An antibody against this site has to satisfy opposite charges and a greasy patch at once. The target, a helix-turn-helix domain protein from Brucella thiophenivorans, presents aspartates, arginines, leucines and aromatic rings on a mostly helical surface.

Target: MLILLTSCINGSKQSFGKNLAINPKMRHRILAYIDDNLTDPQLKPRSIQQHFNVSRSHLYRSFEPDGGVAKVIRDKRLRLAYRLLIETQGKQPSLKEITYHCGFPDASQFTKTFKKHYGITPKNARETRG

Starting antibody Fv: VH: EVQLLESGGDLIQPGGSLRLSCAASGVPISKKFFSWVRQAPGKGLEWVSIIMPLGFAIYADSVKGRFTISRDNSKNTLYLQMHSLRAEDTAVYYCARVTGSFPMVVWGKGTTVTVSS VL: DIVMTQSPSFLSASVGDRVTITCRASQGILNDLAWYQQKPGKAPKLLIQAAHFLESGVPSRFSGSGSGTEFTLTISSLQPEDFATYYCQQTFSIPWTFGQGTKVEIK

Structure prediction before any mutation:
Amino acid sequence: MLILLTSCINGSKQSFGKNLAINPKMRHRILAYIDDNLTDPQLKPRSIQQHFNVSRSHLYRSFEPDGGVAKVIRDKRLRLAYRLLIETQGKQPSLKEITYHCGFPDASQFTKTFKKHYGITPKNARETRG
Amino acid sequence: EVQLLESGGDLIQPGGSLRLSCAASGVPISKKFFSWVRQAPGKGLEWVSIIMPLGFAIYADSVKGRFTISRDNSKNTLYLQMHSLRAEDTAVYYCARVTGSFPMVVWGKGTTVTVSS
Amino acid sequence: DIVMTQSPSFLSASVGDRVTITCRASQGILNDLAWYQQKPGKAPKLLIQAAHFLESGVPSRFSGSGSGTEFTLTISSLQPEDFATYYCQQTFSIPWTFGQGTKVEIK
């Protein structure tokens, strides 16, 4: 599950107060919805806005510490892909299969995003795992 | 409300075959992750298999090559085809709806498979 | 495989007691832990996901804490309906493994 591992808010006291509690029930509901629909290619910030009937601004504020809801979706998909790459249970899925099963639009975007996040390519992650 | 109902559990001899069914309601089976989990008598829980929205499947080593998870989208039903059954496959088998972060968020009622001579 | 170890395996307590169940992972699993309740003859029921998040409809006397390798499930004031077996499950890597269970008996 996503944890707020983001940077400290500059200038004032740590944000264990009321600003981090901006509608935490709604934030949890959105996270649960993301998890439940994670691999659906139609899961996007706009589809979340429509489902919860919330404004773009409200959605942005709810996930600003995470770098935005689109990043939350992308990071969750990358983690799923990493698990599939390193978890061998017989026939291993191709990188193309992993791309589509995790909801990425194409293998090129998957590879670029994966390398940015993990520092190595999906191919190398598969080859270097024990 | 999502509901899952397993069926097809039976008493069967070692080496036999059996197909379990899991009828889903309240969710398109093609859109979510679904898993089989089993529990031997008096024992804990063991993950068996998972199928992903686009049909990719993964199996526990203990059942690989003998069990096949599949689904029929027109019947909104998940299946577990079991071959070469062994005494250690004796368990209550649950189907479960799973999210992309993998908690088992909805469980069926279970169906009992007994493998004995 | 990530081994999940629960303690205690058995627990006897009185109604109203505070109950704590511990789950330890053989390696770090971030917050990727779920807790389940299973009553005799019934399917497991998800109580908590992501180590801390209480599922809808679960009484507020249940709470989860921990991260990394050590996790706890707490029942703040044990009720007669809480007599059950509790399982943790890591959701970090395949195969998803469960703890061996903690059976809670009401004295």

All structures and rankings here come from computation, and no affinity is measured. Numbering runs sequentially along each chain, without an antibody scheme. Each mutant is compared with the parent sequence, meaning the best design so far.

## Mutant 1

Heavy-chain P53Q + S101D with light-chain F92W + P95S gives a large predicted loss. In the parent, heavy-chain Ser101 hydrogen-bonds to target Asp35, and the light-chain Phe92 backbone to target Arg83. The mutant has no reliable pose. An aspartate facing Asp35 may be repelled, though the other replacements could contribute.

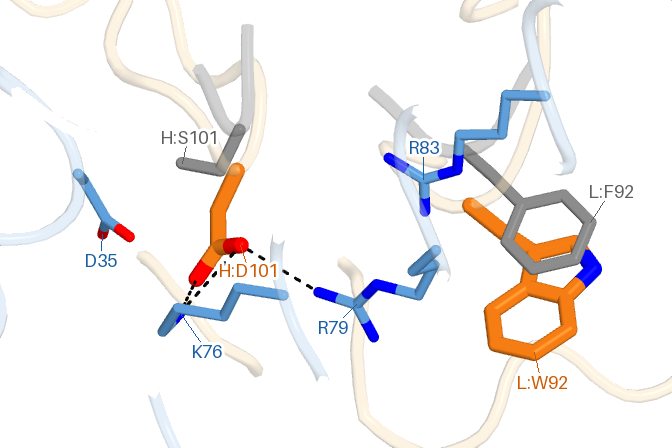
Heavy-chain S101D and light-chain F92W near target Asp35, Arg79 and Arg83, with old side chains gray, new ones orange and target residues blue. In every panel, a dashed line is a polar contact in that particular model; the text goes by what most predictions agree on, which may be fewer bonds.

## Mutant 2

Heavy-chain G100R + light-chain I94V ranks far worse, with no trustworthy placement. Heavy-chain Gly100 in CDR-H3 makes a backbone-to-backbone hydrogen bond with target Asp35, an approach that may leave no room for arginine. Valine also shortens the light-chain side chain that lies against target Glu87.

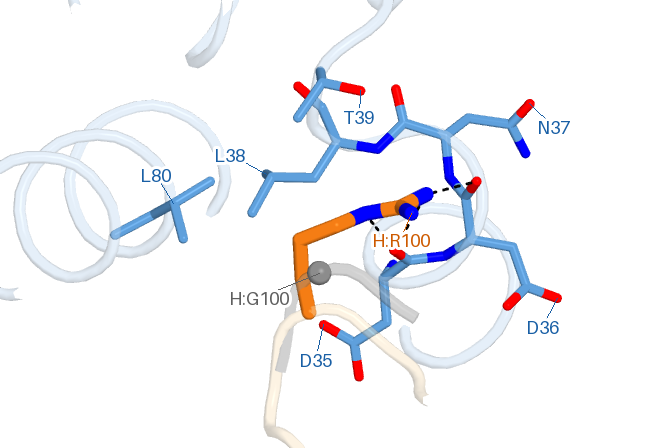
Heavy-chain G100R near target Asp35, Asp36 and Leu80.

## Mutant 3

With heavy-chain I58T + light-chain F92N, the predicted loss is large and the pose uncertain. Heavy-chain Ile58 only grazes target Leu84, and light-chain Phe92 bonds through its backbone, which asparagine retains. These contacts alone do not explain the result.

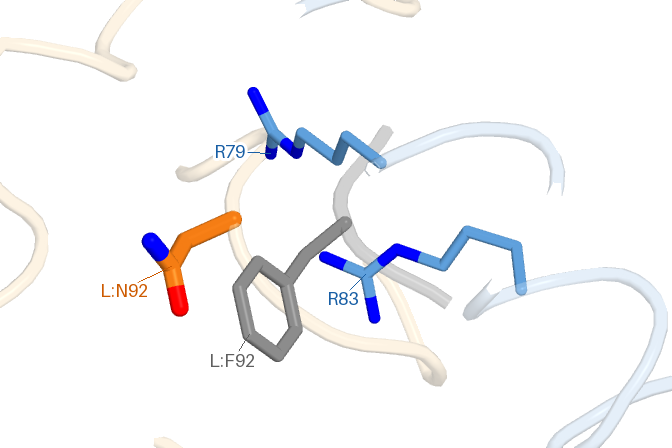
Light-chain F92N near target Arg79 and Arg83.

## Mutant 4

Heavy-chain L54S + light-chain I94L ranks far better and becomes the parent sequence. In CDR-H2, serine keeps leucine's contacts with target Tyr100 and His101, and adds a hydrogen bond to the histidine. Light-chain Leu94 still rests against target Glu87 and gains a backbone hydrogen bond to it.

Heavy-chain Met52, Phe56 and Ile58 also pick up target Leu80, Leu84 and Thr88, respectively, while heavy-chain Lys64 leaves target Gly90. The pair seems to seat the antibody more snugly, but neither replacement can be credited alone.

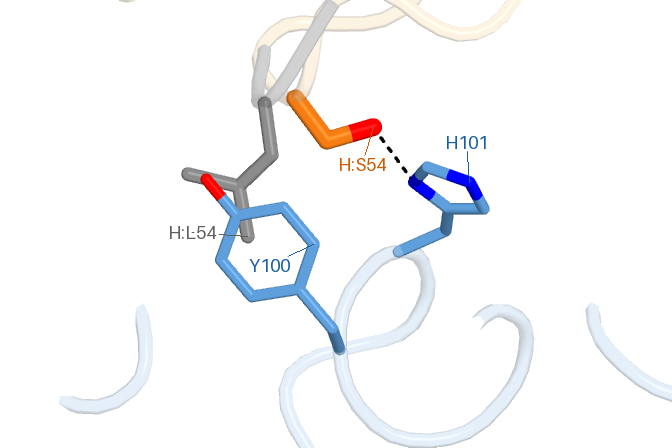
Heavy-chain L54S near target Tyr100 and His101.

## Mutant 5

Heavy-chain S54I + S101E + F102M with light-chain F92L produces a large predicted loss and no dependable pose. Both serines give up their hydrogen-bonding hydroxyls, and glutamate brings a like charge toward target Asp35. Also gone are the heavy-chain ring against target Leu80 and Arg83 and the light-chain ring against target Arg79.

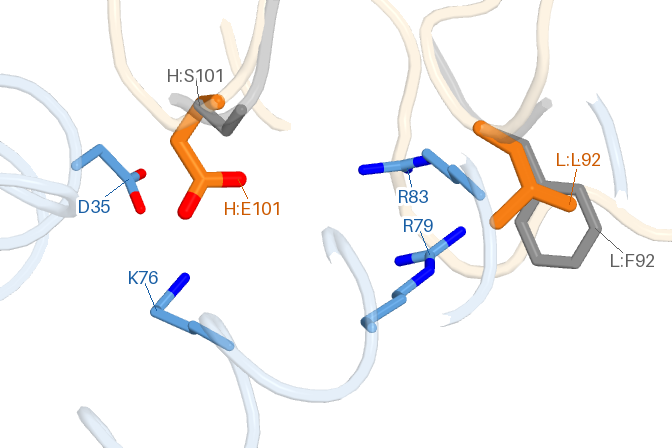
Heavy-chain S101E and light-chain F92L, overlaid on the earlier pose, near target Asp35, Arg79 and Arg83.

## Mutant 6

Heavy-chain T99N + light-chain F53I ranks much worse. Heavy-chain Asn99 keeps threonine's contact with target Asp35 but drops Asp36, while light-chain Ile53 in CDR-L2 still meets target His28. Contacts with target Leu80 and Thr88 thin out, and light-chain Phe92 loses its hydrogen bond to target Arg79. A salt bridge gained between light-chain Asp32 and target Arg83 apparently cannot compensate.

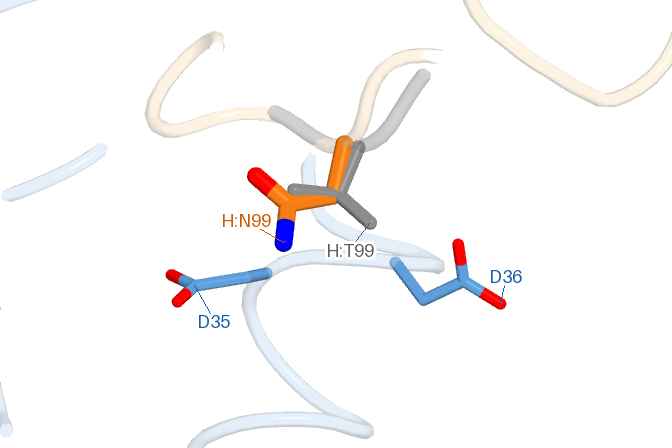
Heavy-chain T99N near target Asp35 and Asp36.

## Mutant 7

For heavy-chain I58F + light-chain F53I, the prediction is a large loss. Light-chain position 53 keeps target His28, but the new heavy-chain ring lies against target Leu84 and Glu87 instead of Thr88. Light-chain Leu94 loses its hydrogen bond to Glu87, suggesting that the ring disturbs this corner.

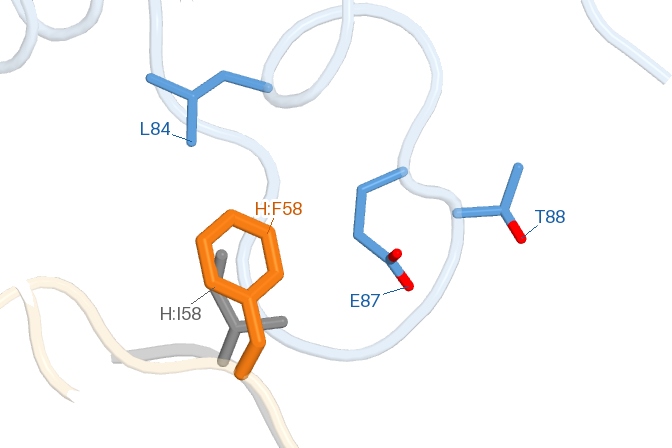
Heavy-chain I58F near target Leu84, Glu87 and Thr88.

## Mutant 8

Heavy-chain M52T + P53Q + S54L + R97K ranks far worse and cannot be placed reliably. Threonine probably lacks methionine's reach to target Leu80, Leu84 and His101, and lysine may not reproduce arginine's salt bridge to target Asp36. Leucine at 54 is compatible with the starting pose, so it is unlikely to explain everything.

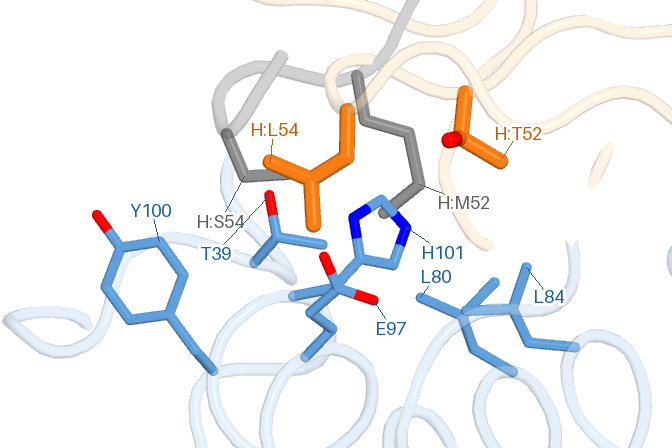
Heavy-chain M52T + S54L near target Leu80, Leu84, Tyr100 and His101.

## Mutant 9

Heavy-chain K32R with light-chain D32E + H52D + F53I brings a predicted gain, and all four carry forward. Light-chain Glu32 in CDR-L1 bridges target Arg79 and Arg83, where the parent's shorter aspartate reaches only Arg79. Light-chain Ile53 keeps target His28, and light-chain position 52 has no consistent contact either way.

Heavy-chain Arg32 touches target Asp36 but lacks lysine's salt bridge and hydrogen bond. Heavy-chain Phe33 and Thr99 also let go of target Thr39 and Asp36, respectively. Glutamate's reach is a plausible, unisolated explanation for the gain.

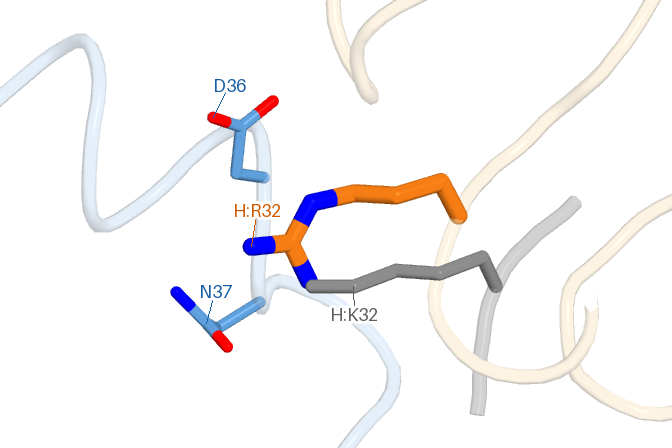
Heavy-chain K32R near target Asp36 and Asn37.

## Mutant 10

Heavy-chain G100N + light-chain T91Y ranks far worse. The pose moves, heavy-chain Asn100 lacks glycine's backbone bond to target Asp35, and light-chain Tyr91 lacks threonine's backbone bond to target Arg83. Larger side chains may be pushing these loops away, despite a new salt bridge from heavy-chain Arg32 to target Asp36.

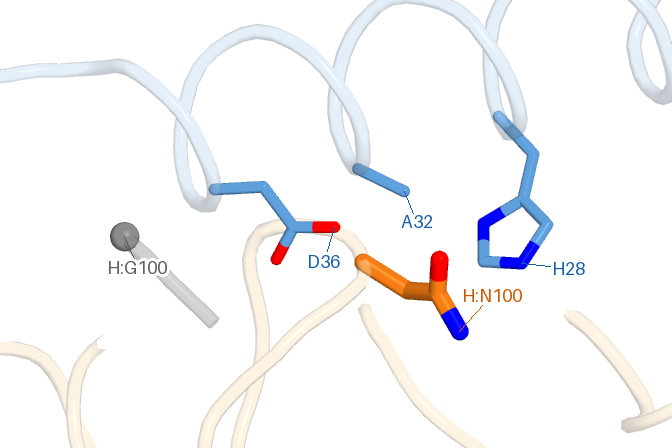
Heavy-chain G100N near target His28, Ala32 and Asp36, with the old binder overlaid on the new pose.

## Mutant 11

Heavy-chain T99P with light-chain I53M + F92R + S93P is a large predicted loss. Light-chain Arg92 keeps the backbone bond to target Arg83, but trades phenylalanine's packing and hydrogen bond with target Arg79 for a close positive charge. Repulsion is a likely contributor, since the other replaced positions keep their contacts.

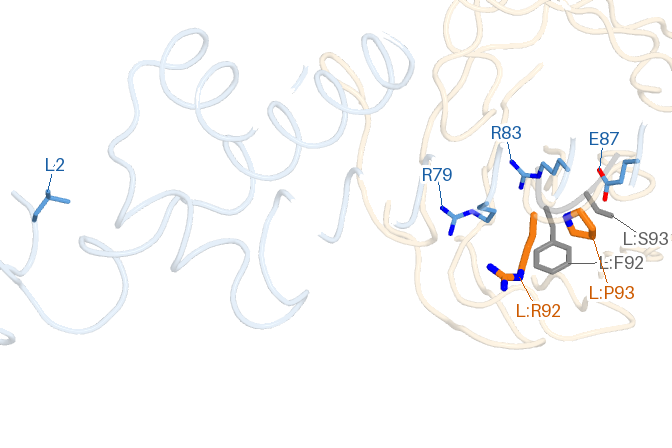
Light-chain F92R + S93P near target Arg79, Arg83 and Glu87.

## Mutant 12

Heavy-chain S54T + F56N + S101L with light-chain F92L ranks much worse, leaving the pose unresolved. Asparagine is a small, polar substitute for the ring covering target Leu84, Pro93 and His101. Heavy-chain Leu101 cannot offer a hydroxyl to target Asp35, and the light-chain ring beside target Arg79 disappears too.

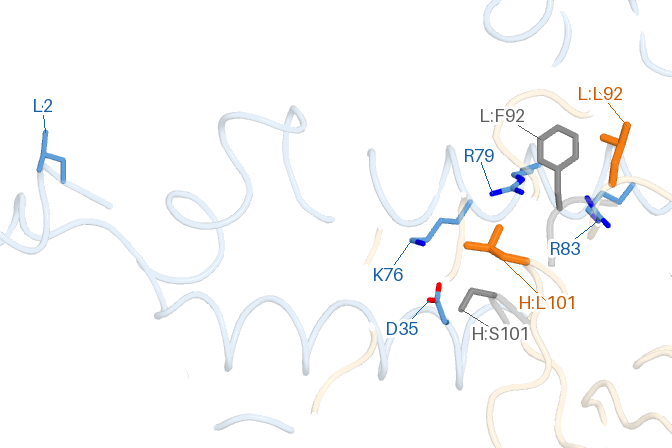
Light-chain F92L and heavy-chain S101L near target Asp35, Arg79 and Arg83.

## Mutant 13

Heavy-chain T99N + M104F with light-chain S93L + L94F ranks about level, so the parent stays. In CDR-L3, Leu93 gains target Arg83 and Ile86, while Phe94 swaps target Glu87 for Arg83. Heavy-chain Ser101 adds a hydrogen bond to target Lys76, but heavy-chain Ile58 loses target Thr88. These changes may cancel.

Heavy-chain position 104 stays clear of the target, and heavy-chain Asn99 keeps target Asp35. T99N, also in mutant 6, is therefore tolerable in some settings.

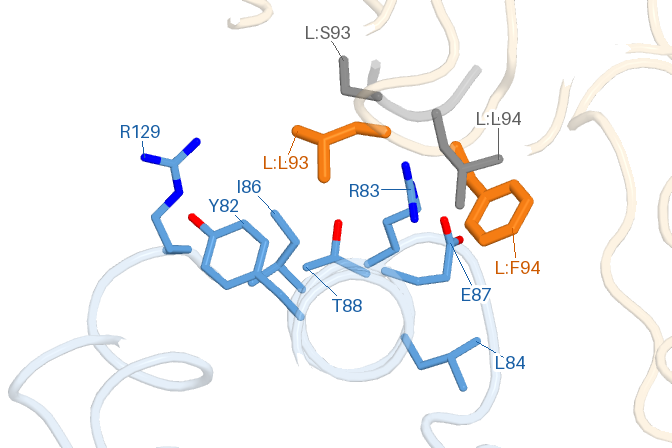
Light-chain S93L + L94F near target Arg83, Ile86 and Glu87.

## Mutant 14

Heavy-chain S101P + F102I with light-chain D52I + I53F leads to a large predicted loss. Both heavy-chain positions disengage, giving up target Asp35, Leu80 and Arg83. The antibody shifts, and light-chain Glu32 loses its bridge to Arg83. Light-chain Phe53 adds target Pro24 and other salt bridges form, but these seem poor substitutes for the CDR-H3 contacts.

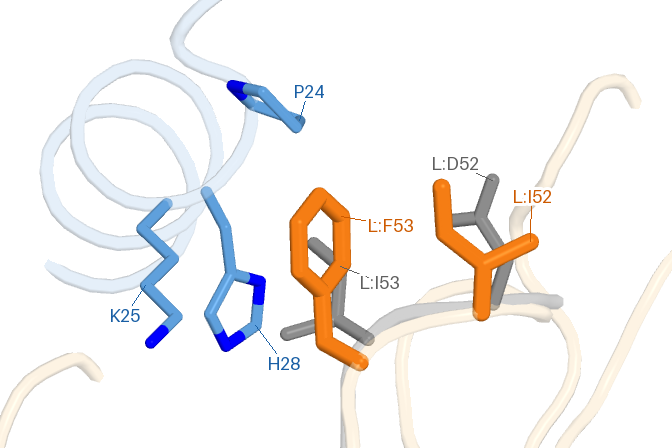
Light-chain D52I + I53F near target Pro24, Lys25 and His28, with the old binder overlaid on the new pose.

## Mutant 15

Heavy-chain F56Y + G100W + S101K with light-chain F92V ranks far worse, without a credible pose. Tryptophan may obstruct glycine's close approach to target Asp35. Lysine could complement that aspartate, but target Lys76 and Arg79 are nearby. Valine also removes the ring beside Arg79, so no single cause stands out.

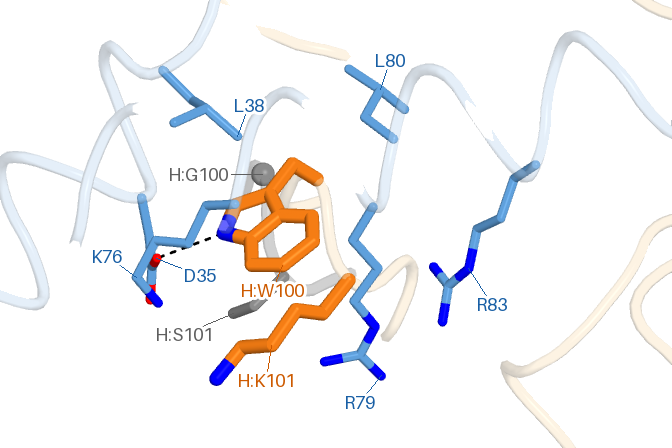
Heavy-chain G100W + S101K near target Asp35, Lys76, Arg79 and Leu80.

## What the predictions favor

Mutant 9 is best overall, ranking far better than the start with a confidently modelled interface. It carries heavy-chain K32R + L54S and light-chain D32E + H52D + F53I + I94L.

Final sequence: VH: EVQLLESGGDLIQPGGSLRLSCAASGVPISKRFFSWVRQAPGKGLEWVSIIMPSGFAIYADSVKGRFTISRDNSKNTLYLQMHSLRAEDTAVYYCARVTGSFPMVVWGKGTTVTVSS VL: DIVMTQSPSFLSASVGDRVTITCRASQGILNELAWYQQKPGKAPKLLIQAADILESGVPSRFSGSGSGTEFTLTISSLQPEDFATYYCQQTFSLPWTFGQGTKVEIK

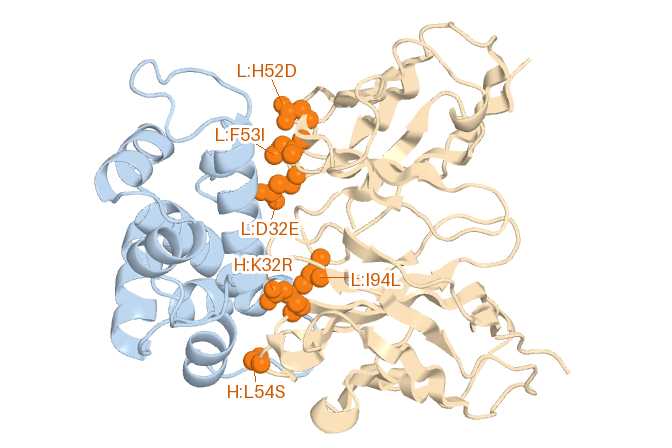
The final complex, with the target pale blue, the binder pale orange and side chains that differ from the start as orange spheres.

At target Asp35 and Asp36, the predictions favor heavy-chain glycine at 100, a small hydroxyl at 101 and arginine at 97. Target Arg79 and Arg83 suit a long acidic side chain at light-chain 32, backbone hydrogen bonds from light-chain 91 and 92, and phenylalanines at light-chain 92 and heavy-chain 102.

Heavy-chain Met52 and Phe56 supply hydrophobic cover around target Leu80, Leu84 and Pro93, with heavy-chain Ser54 as a small polar partner for target His101. Aliphatic heavy-chain Ile58 and light-chain Leu94 fit target Thr88 and Glu87.

The predictions argue against bulk at heavy-chain 58 or 100 and light-chain 91, acids facing target Asp35, and positive charge beside target Arg79. Every mutant replaces several residues, so these preferences remain inferences from combinations.